Let's begin with a glutamine. It sits on a helix of our target, an ABM domain-containing protein from Chloroflexota, and its side chain offers a nanobody both hydrogen bonds and a surface to rest against.

Here is the target: MSEPIIFITTSQIEAGALDKCKDAFFKSVEFLEANGPQLLAAVCVDENELRAHSIQVHQDSESILAHWQLSDPYMRDVMQYLTTTRVDFYGQPNESVMEGMRRLSSQGTVISVTPRLVGFIRLSDKQ

And here is the starting nanobody: EVQLVESGGGVVQPGGSLRLSCVASRIGYKLKIMAWYRQTPGNQRDWLATIFIGDSATYADSVKGRFTVSRDNAKNTVYLQMNSLRPEDTALYYCRDIRKNYWGQGTLVTVSS

In silico complex, binder last:
């Protein structure tokens, strides 16, 4: 089994856009829960600092690529209200993922890759 | 529950060609983002190719130029066209639904003289 990849996007929410940004995130996550390939997806917001973290766990690079194709209109909706400042990968994304990330990122976005040293996933039973 | 069913495997001589097919067991289950893998005994499954919605595709370096993944939406079927086959292509071939992580049982391809 390939090693999972953790993928964290950090963004600054535009002043005055918090409620619209949250609404866009709710729609995006609802879509992803029904349709997306992620093992985990969560959006966490610091409302005082207007900072958002989108946290996803994917089984492999193909899952990330699938996510980007499926969620493109929802990501565009969210991006109206924030600017992504960094993207952190934990694991080993393949070159297709890195090429896609460079294509999706604005100038100035920090992109980092930290390979996995050790870890595990505990799967729950499906309902 | 959806099961994927691969077909089209067989015995072929080096330099030959085969076309593999992948379908879903459930009527109405639409194949969207699909991938092909292969496995030899005692090894992990190797990724070969992925076809995305809209039919763009990516390939592993080991098969680029020899294998082509494609789709027929009217038949809800994904194909792997394998050309210029070599003995090292001998393996059990699987399709995978990337979104749901469904796998088939595999179809055997044997390349030998």
């Amino acid at each position: 089994m390939s090693e999972p990849i953790i993928f964290i996007t950090t963004s600054q929410i535009e002043a005055g856009a918090l409620d619209k940004c949250k609404d866009a995130f709710f729609k995006s996550v609802e879509f992803l829960e029904a349709n997306g390939p992620q093992l985990l997806a969560a959006v966490c917001v610091d409302e005082n600092e207007l900072r958002a973290h989108s946290i996803q766990v994917h089984q492999d690079s193909e899952s990330i690529l699938a996510h980007w194709q499926l969620s493109d209109p929802y990501m565009r909706d969210v991006m109206q209200y924030l600017t992504t400042t960094r993207v952190d990968f934990y694991g080993q994304p393949n070159e297709s993922v890195m090429e896609g990330m460079r294509r999706l990122s604005s100038q100035g976005t920090v992109i980092s890759v930290t390979p996995r040293l050790v870890g595990f996933i505990r799967l729950s039973d499906k309902q | 529950e959806v099961q994927l069913v691969e077909s089209g495997g067989g015995v072929v001589q080096p330099g030959g060609s085969l076309r593999l097919s992948c379908v879903a067991s459930r009527i109405g289950y639409k194949l969207k983002i699909m991938a092909w893998y292969r496995q030899t005994p005692g090894n992990q499954r190797d990724w070969l190719a992925t076809i995305f919605i809209g039919d763009s595709a990516t390939y592993a370096d080991s098969v680029k130029g020899r294998f082509t993944v494609s789709r027929d939406n009217a038949k809800n079927t994904v194909y792997l066209q394998m050309n210029s086959l070599r003995p090292e292509d001998t393996a059990l071939y699987y399709c995978r639904d990337i979104r749901k992580n469904y796998w088939g049982q595999g179809t055997l391809v044997t390349v030998s003289s």

Every structure and outcome here comes from a model's prediction, and none from an experiment. Numbering runs sequentially along each chain, without an antibody scheme.

Our glutamine is the target's Q69, which meets the binder's CDR2, while CDR3 reaches the target's D60 and the region around G36. All changes are to the binder, and each step is compared with the baseline, the best design so far.

## Step 1: CDR2 and CDR3

We change F to Y at position 52, I to T at 53, R to S at 99 and K to D at 100. The prediction is strongly affinity-reducing.

The variant cannot be placed reliably. In the baseline, F52 and I53 lie against the target's Q69, R99 meets N35, G36 and L70, and K100 grazes A34. Smaller or more polar replacements may weaken these contacts, but we cannot single one out.

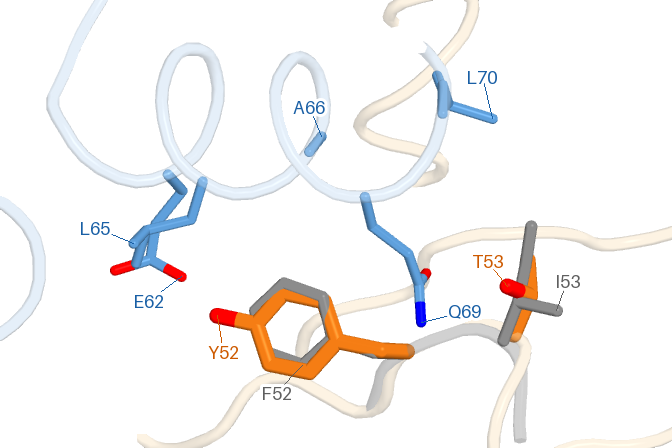
F to Y at 52 and I to T at 53 near the target's L65, Q69 and L70, with old side chains gray, new ones orange and target residues blue. Each close-up shows one of several predicted models, with close polar atoms joined by dashes; a bond that most other predictions lack is treated as absent in the text.

## Step 2: Positions 96 and 98

Next come R to M at position 96 and I to L at 98, both in CDR3. The predicted binding outcome is a large loss.

No dependable pose emerges. I98 was touching the target's E62 and A66, and R96 formed a salt bridge with D60. Uncharged methionine cannot make that bridge, a plausible cause.

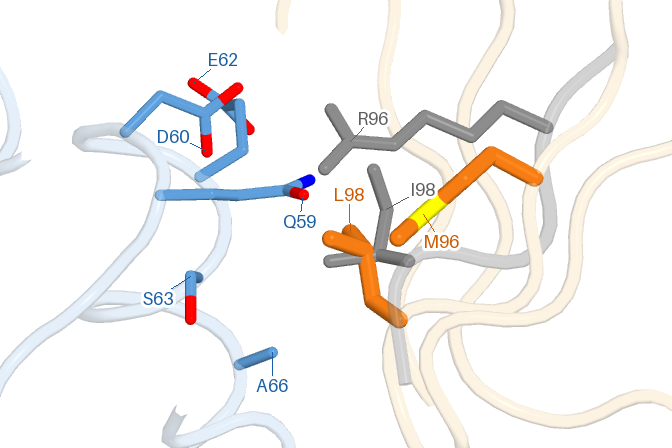
R to M at 96 and I to L at 98 beside the target's D60, E62 and A66.

## Step 3: Position 52

Now we try F to V at position 52 alone. This variant is predicted to bind more strongly and becomes the baseline.

Phenylalanine touched the target's L65 and Q69; valine meets A66, Q69 and L70, and the pose shifts. The binder's I33 moves to the target's G36 and P37, K32 gains a hydrogen bond to A34's backbone, and T50 loses its bond to E62. The smaller side chain probably lets CDR2 settle differently against the helix.

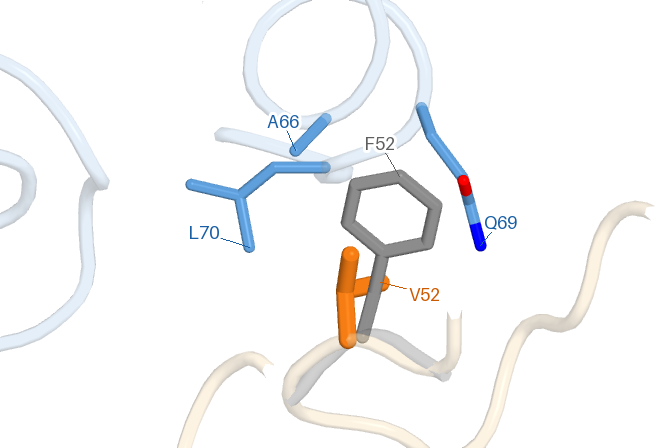
F to V at 52 against the target's A66, Q69 and L70.

## Step 4: Positions 58 and 98

We pair T to I at position 58, in CDR2, with I to L at 98. The modelled effect is a steep drop in affinity.

I58 touches the target's L65 and Q69 but lacks threonine's hydrogen bond to Q69. L98 gives up isoleucine's contact with S63 and only brushes nearby residues. Either change could be responsible.

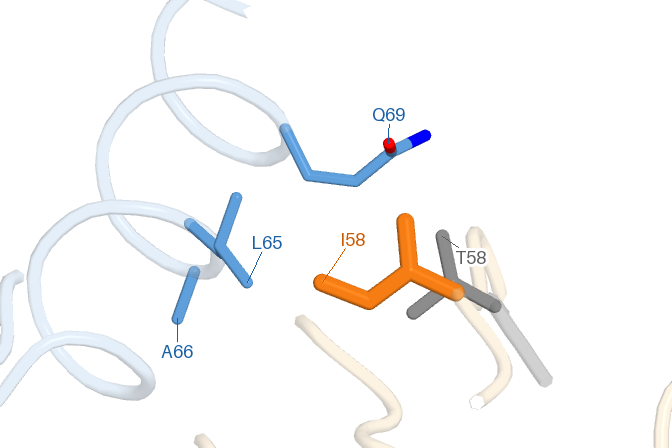
T to I at 58 beside the target's L65, A66 and Q69.

## Step 5: Positions 56 and 98

Here S to D at position 56, in CDR2, accompanies I to L at 98. Against the baseline, predicted binding comes out as a loss.

D56 keeps serine's backbone hydrogen bond to the target's Q69. L98 again sits loosely, and the binder's R99 no longer rests on the target's G36, so the cost may lie in CDR3.

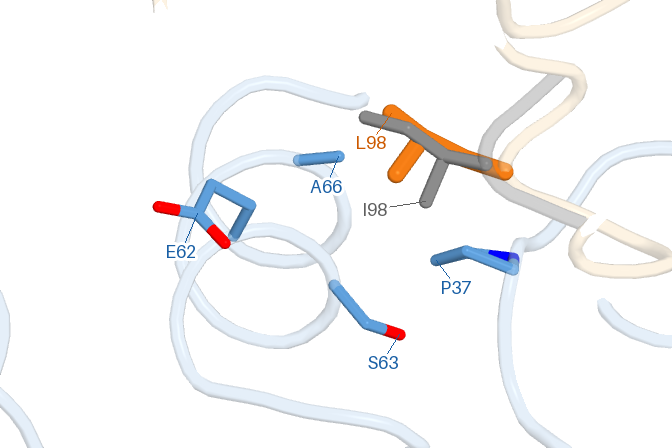
I to L at 98 near the target's P37, E62, S63 and A66.

## Step 6: Position 101

We change N to S at position 101, in CDR3. The variant is expected to bind less strongly.

Asparagine lay against the target's Q59, and serine hydrogen-bonds to it instead. Apparently the bond does not repay the lost surface.

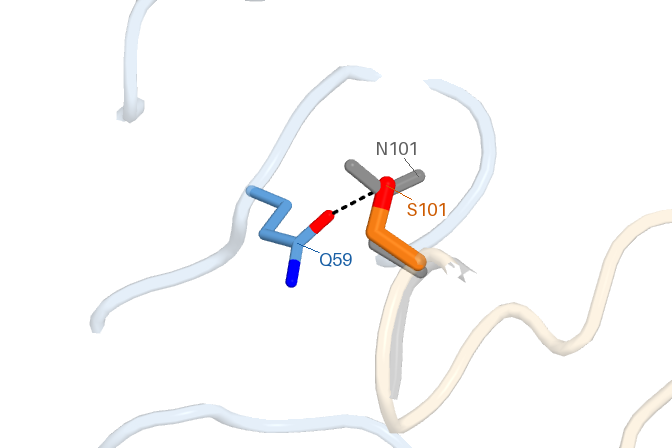
N to S at 101 beside the target's Q59.

## Step 7: Across the CDRs

We combine I to V at position 33, S to A at 56, R to K at 96 and R to Q at 99. The prediction marks this as sharply affinity-reducing.

The pose is too uncertain to read. In the baseline, R96 bridges to the target's D60, and R99 hydrogen-bonds to the backbone of E33, A34 and G36. Replacing both arginines may remove too much support, though the other changes could contribute.

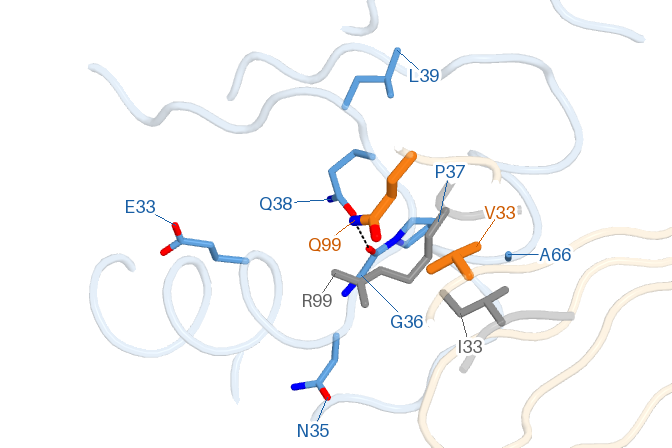
R to Q at 99 and I to V at 33 near the target's E33, G36 and P37.

## Step 8: CDR2 and position 101

Now take I to F at position 51, S to K at 56, T to M at 58 and N to G at 101. The computed outcome is a heavy loss of binding.

We get no trustworthy placement. Longer or bulkier residues may crowd the target's Q69, which S56 and T58 were bonding to, while glycine has no side chain for Q59.

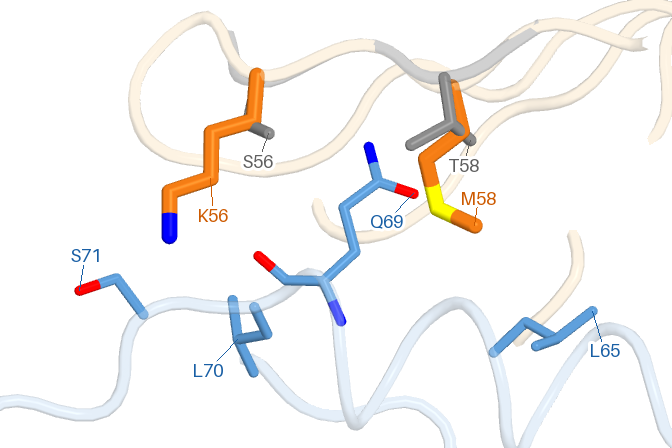
T to M at 58 and S to K at 56 around the target's L65, Q69 and L70.

## Step 9: Positions 33 and 50

We make I to V at position 33, in CDR1, and T to I at 50, in CDR2. Predicted binding is stronger, and both changes enter the baseline.

T50 had a backbone hydrogen bond to the target's Q69; I50 fits against E62, L65 and A66. The binder's framework joins in, with Y37 bonding to the target's E62 and W47 reaching L65. V33 leaves the target's G36 and P37, and some hydrogen bonds to Q69 and A34 disappear. Broader nonpolar contact probably outweighs these losses, though neither change is isolated.

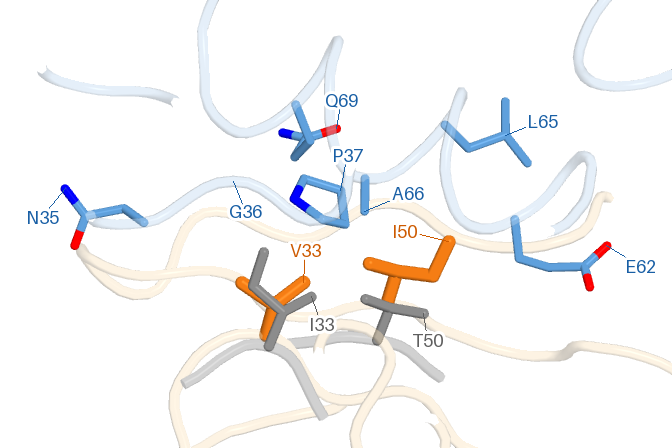
T to I at 50 and I to V at 33 near the target's P37, E62, L65 and A66.

## Step 10: Positions 58 and 98

Next are T to E at position 58 and I to T at 98. The modelled affinity falls a long way.

No reliable pose results. T58 was resting on the target's Q69, and I98 on S63. Added charge at one contact and less nonpolar surface at the other could each hurt.

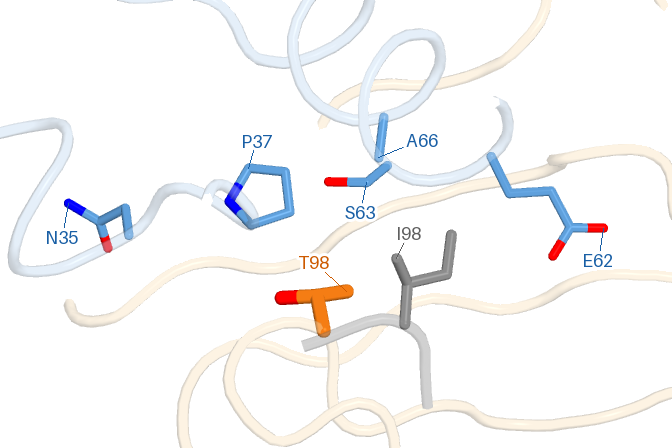
I to T at 98 near the target's E62, S63 and A66.

## Step 11: Position 98

Now we see I to L at position 98 by itself. The predicted outcome is a wash, so the baseline stays.

Leucine trades contact with the target's S63 for E62, apparently an even exchange. Earlier losses involving this change may reflect its companions or the older baselines.

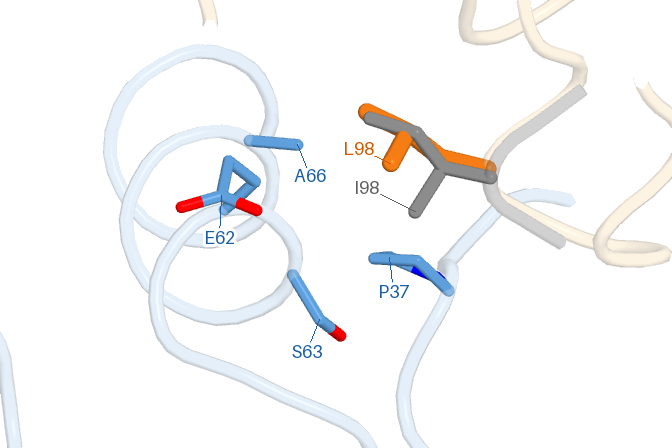
I to L at 98 beside the target's E62 and S63.

## Step 12: Positions 50 and 99

We change I to F at position 50 and R to G at 99. This variant is predicted to bind far less strongly.

F50 exchanges the target's E62 for Q69, and the binder's W47 loses the target's L65 and S96. Glycine forfeits arginine's hydrogen bonds to the backbone of the target's A34, N35 and G36. Both regions seem to suffer.

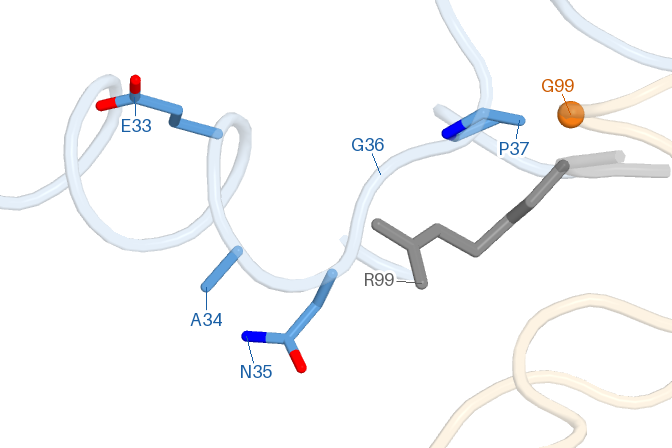
R to G at 99 near the target's A34, N35, G36 and P37.

## Step 13: Position 50

We try I to L at position 50. The prediction is affinity-reducing.

Leucine keeps the target's L65 and A66 but misses E62, and the binder's W47 loses the target's S96. Since these side chains are isomers, branching shape probably matters here.

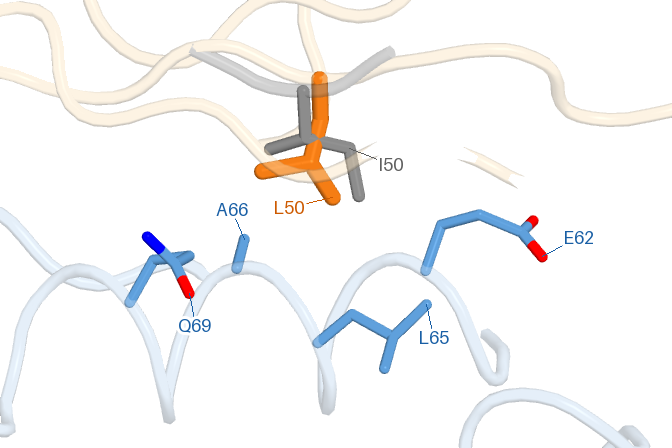
I to L at 50 against the target's E62, L65 and A66.

## Step 14: Positions 57 and 99

We pair A to G at position 57, in CDR2, with R to H at 99. Relative to the baseline, the computed binding loss is large.

G57 loses alanine's backbone hydrogen bond to the target's Q69. H99 bonds to the target's G36 backbone but drops arginine's other contacts there. A looser CDR2 and a shorter reach from CDR3 may both contribute.

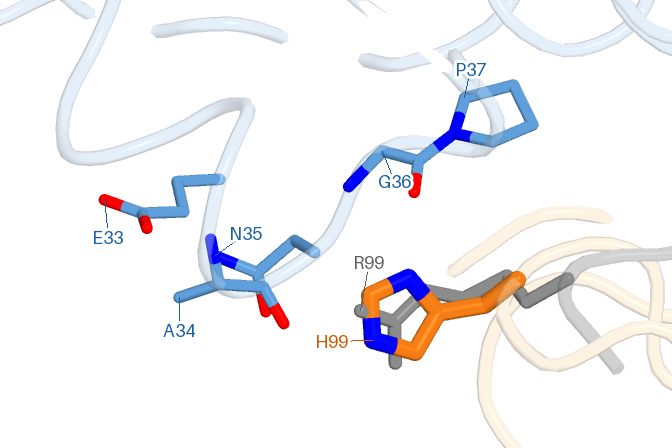
R to H at 99 beside the target's A34, N35, G36 and P37.

## Step 15: Position 58

Here we have T to P at position 58. The variant is expected to bind more weakly.

Proline still touches the target's Q69, but the binder's S56 no longer rests on it, and A57 loses its backbone hydrogen bond. The rigid ring may distort this stretch of CDR2.

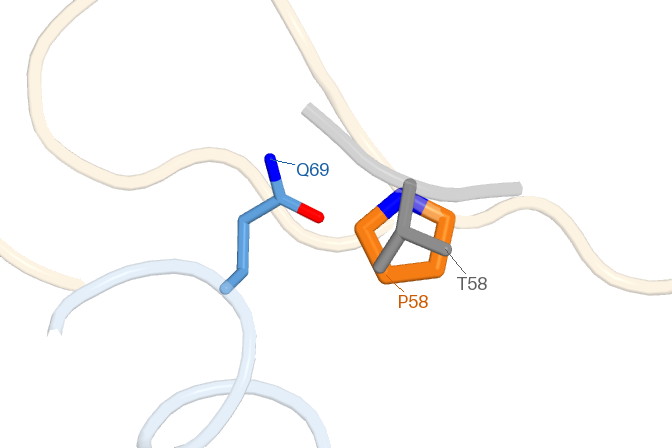
T to P at 58 beside the target's Q69.

## Step 16: CDR2 and position 96

We combine I to D at position 50, V to I at 52, S to F at 56 and R to D at 96. The modelled effect is strongly affinity-reducing.

The variant has no convincing placement. I50 lay against the target's E62, and R96 formed salt bridges with D60 and E62. Aspartates would face like charges, so repulsion is a reasonable suspect.

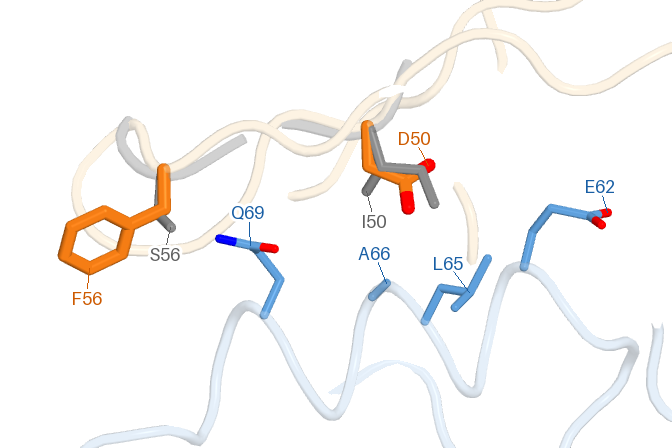
I to D at 50 and S to F at 56 near the target's E62, L65 and Q69.

## Step 17: CDR2 and CDR3

Now come V to I at position 52, T to K at 58, R to K at 96 and R to Q at 99. The predicted binding outcome is a major loss.

The pose shifts. I52 leaves the target's A66, Q69 and L70 for F31 and N35, and K58 only skims Q69. Q99 keeps some bonds to the target's backbone, but K96 makes neither of arginine's salt bridges. Positive charge alone may not hold this arrangement.

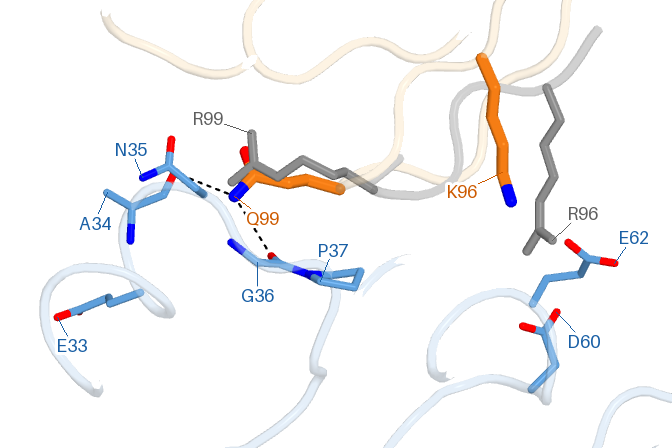
R to Q at 99 and R to K at 96 near the target's A34, G36, D60 and E62.

## Step 18: Position 50

We change I to A at position 50. Predicted binding is far weaker than the baseline's.

The pose becomes unreliable after this single change. Alanine is presumably too small to replace isoleucine against the target's E62, L65 and A66.

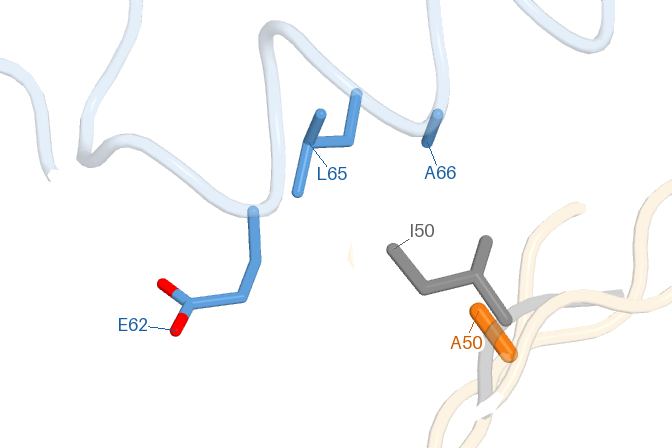
I to A at 50 facing the target's E62, L65 and A66.

## Step 19: CDR2 and position 99

We make I to L at position 53, S to D at 56, T to I at 58 and R to K at 99. The prediction is affinity-enhancing, and all four changes are kept.

L53 swaps the target's N35 for F31 while keeping L70, I58 adds L65 to its contact with Q69, and D56 preserves serine's hydrogen bond to Q69. K99 touches the target's P37 but loses arginine's backbone bonds. Added hydrophobic contact may compensate. Still, D56 and I58 both appeared in earlier losses, so context seems to matter, and no single change earns the credit.

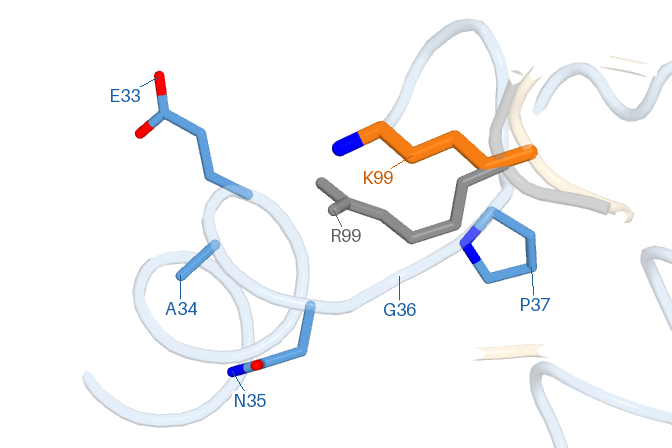
R to K at 99 near the target's A34, G36 and P37.

That gives us the best design overall: EVQLVESGGGVVQPGGSLRLSCVASRIGYKLKVMAWYRQTPGNQRDWLAIIVLGDDAIYADSVKGRFTVSRDNAKNTVYLQMNSLRPEDTALYYCRDIKKNYWGQGTLVTVSS

It carries the changes from steps 3, 9 and 19, and is predicted to bind far better than the start, with a confidently modelled interface.

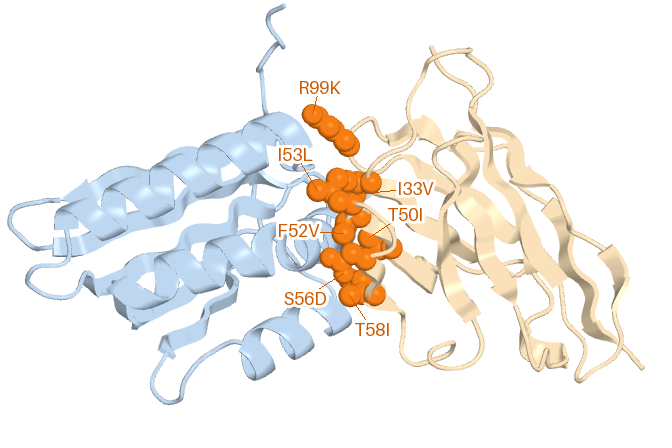
The final complex, with the target pale blue, the binder pale orange and side chains that differ from the start as orange spheres.

So what does this target want? The predictions favor well-fitted nonpolar side chains along its helix from E62 to L70. The clearest cases are isoleucine at binder position 50, over leucine or alanine, and valine at 52, over phenylalanine. L53 and I58 extend that surface, supported by framework residues Y37 and W47, while D56 hydrogen-bonds to the target's Q69.

In CDR3, the predictions favor R96 facing the target's D60 and E62, although its replacements never came alone. Position 98 accepts isoleucine or leucine, 101 prefers asparagine to serine, and 99 carries arginine or lysine in every baseline. They argue against proline at 58 and, less certainly, against acidic residues at 50 and 96, where the target is already negatively charged.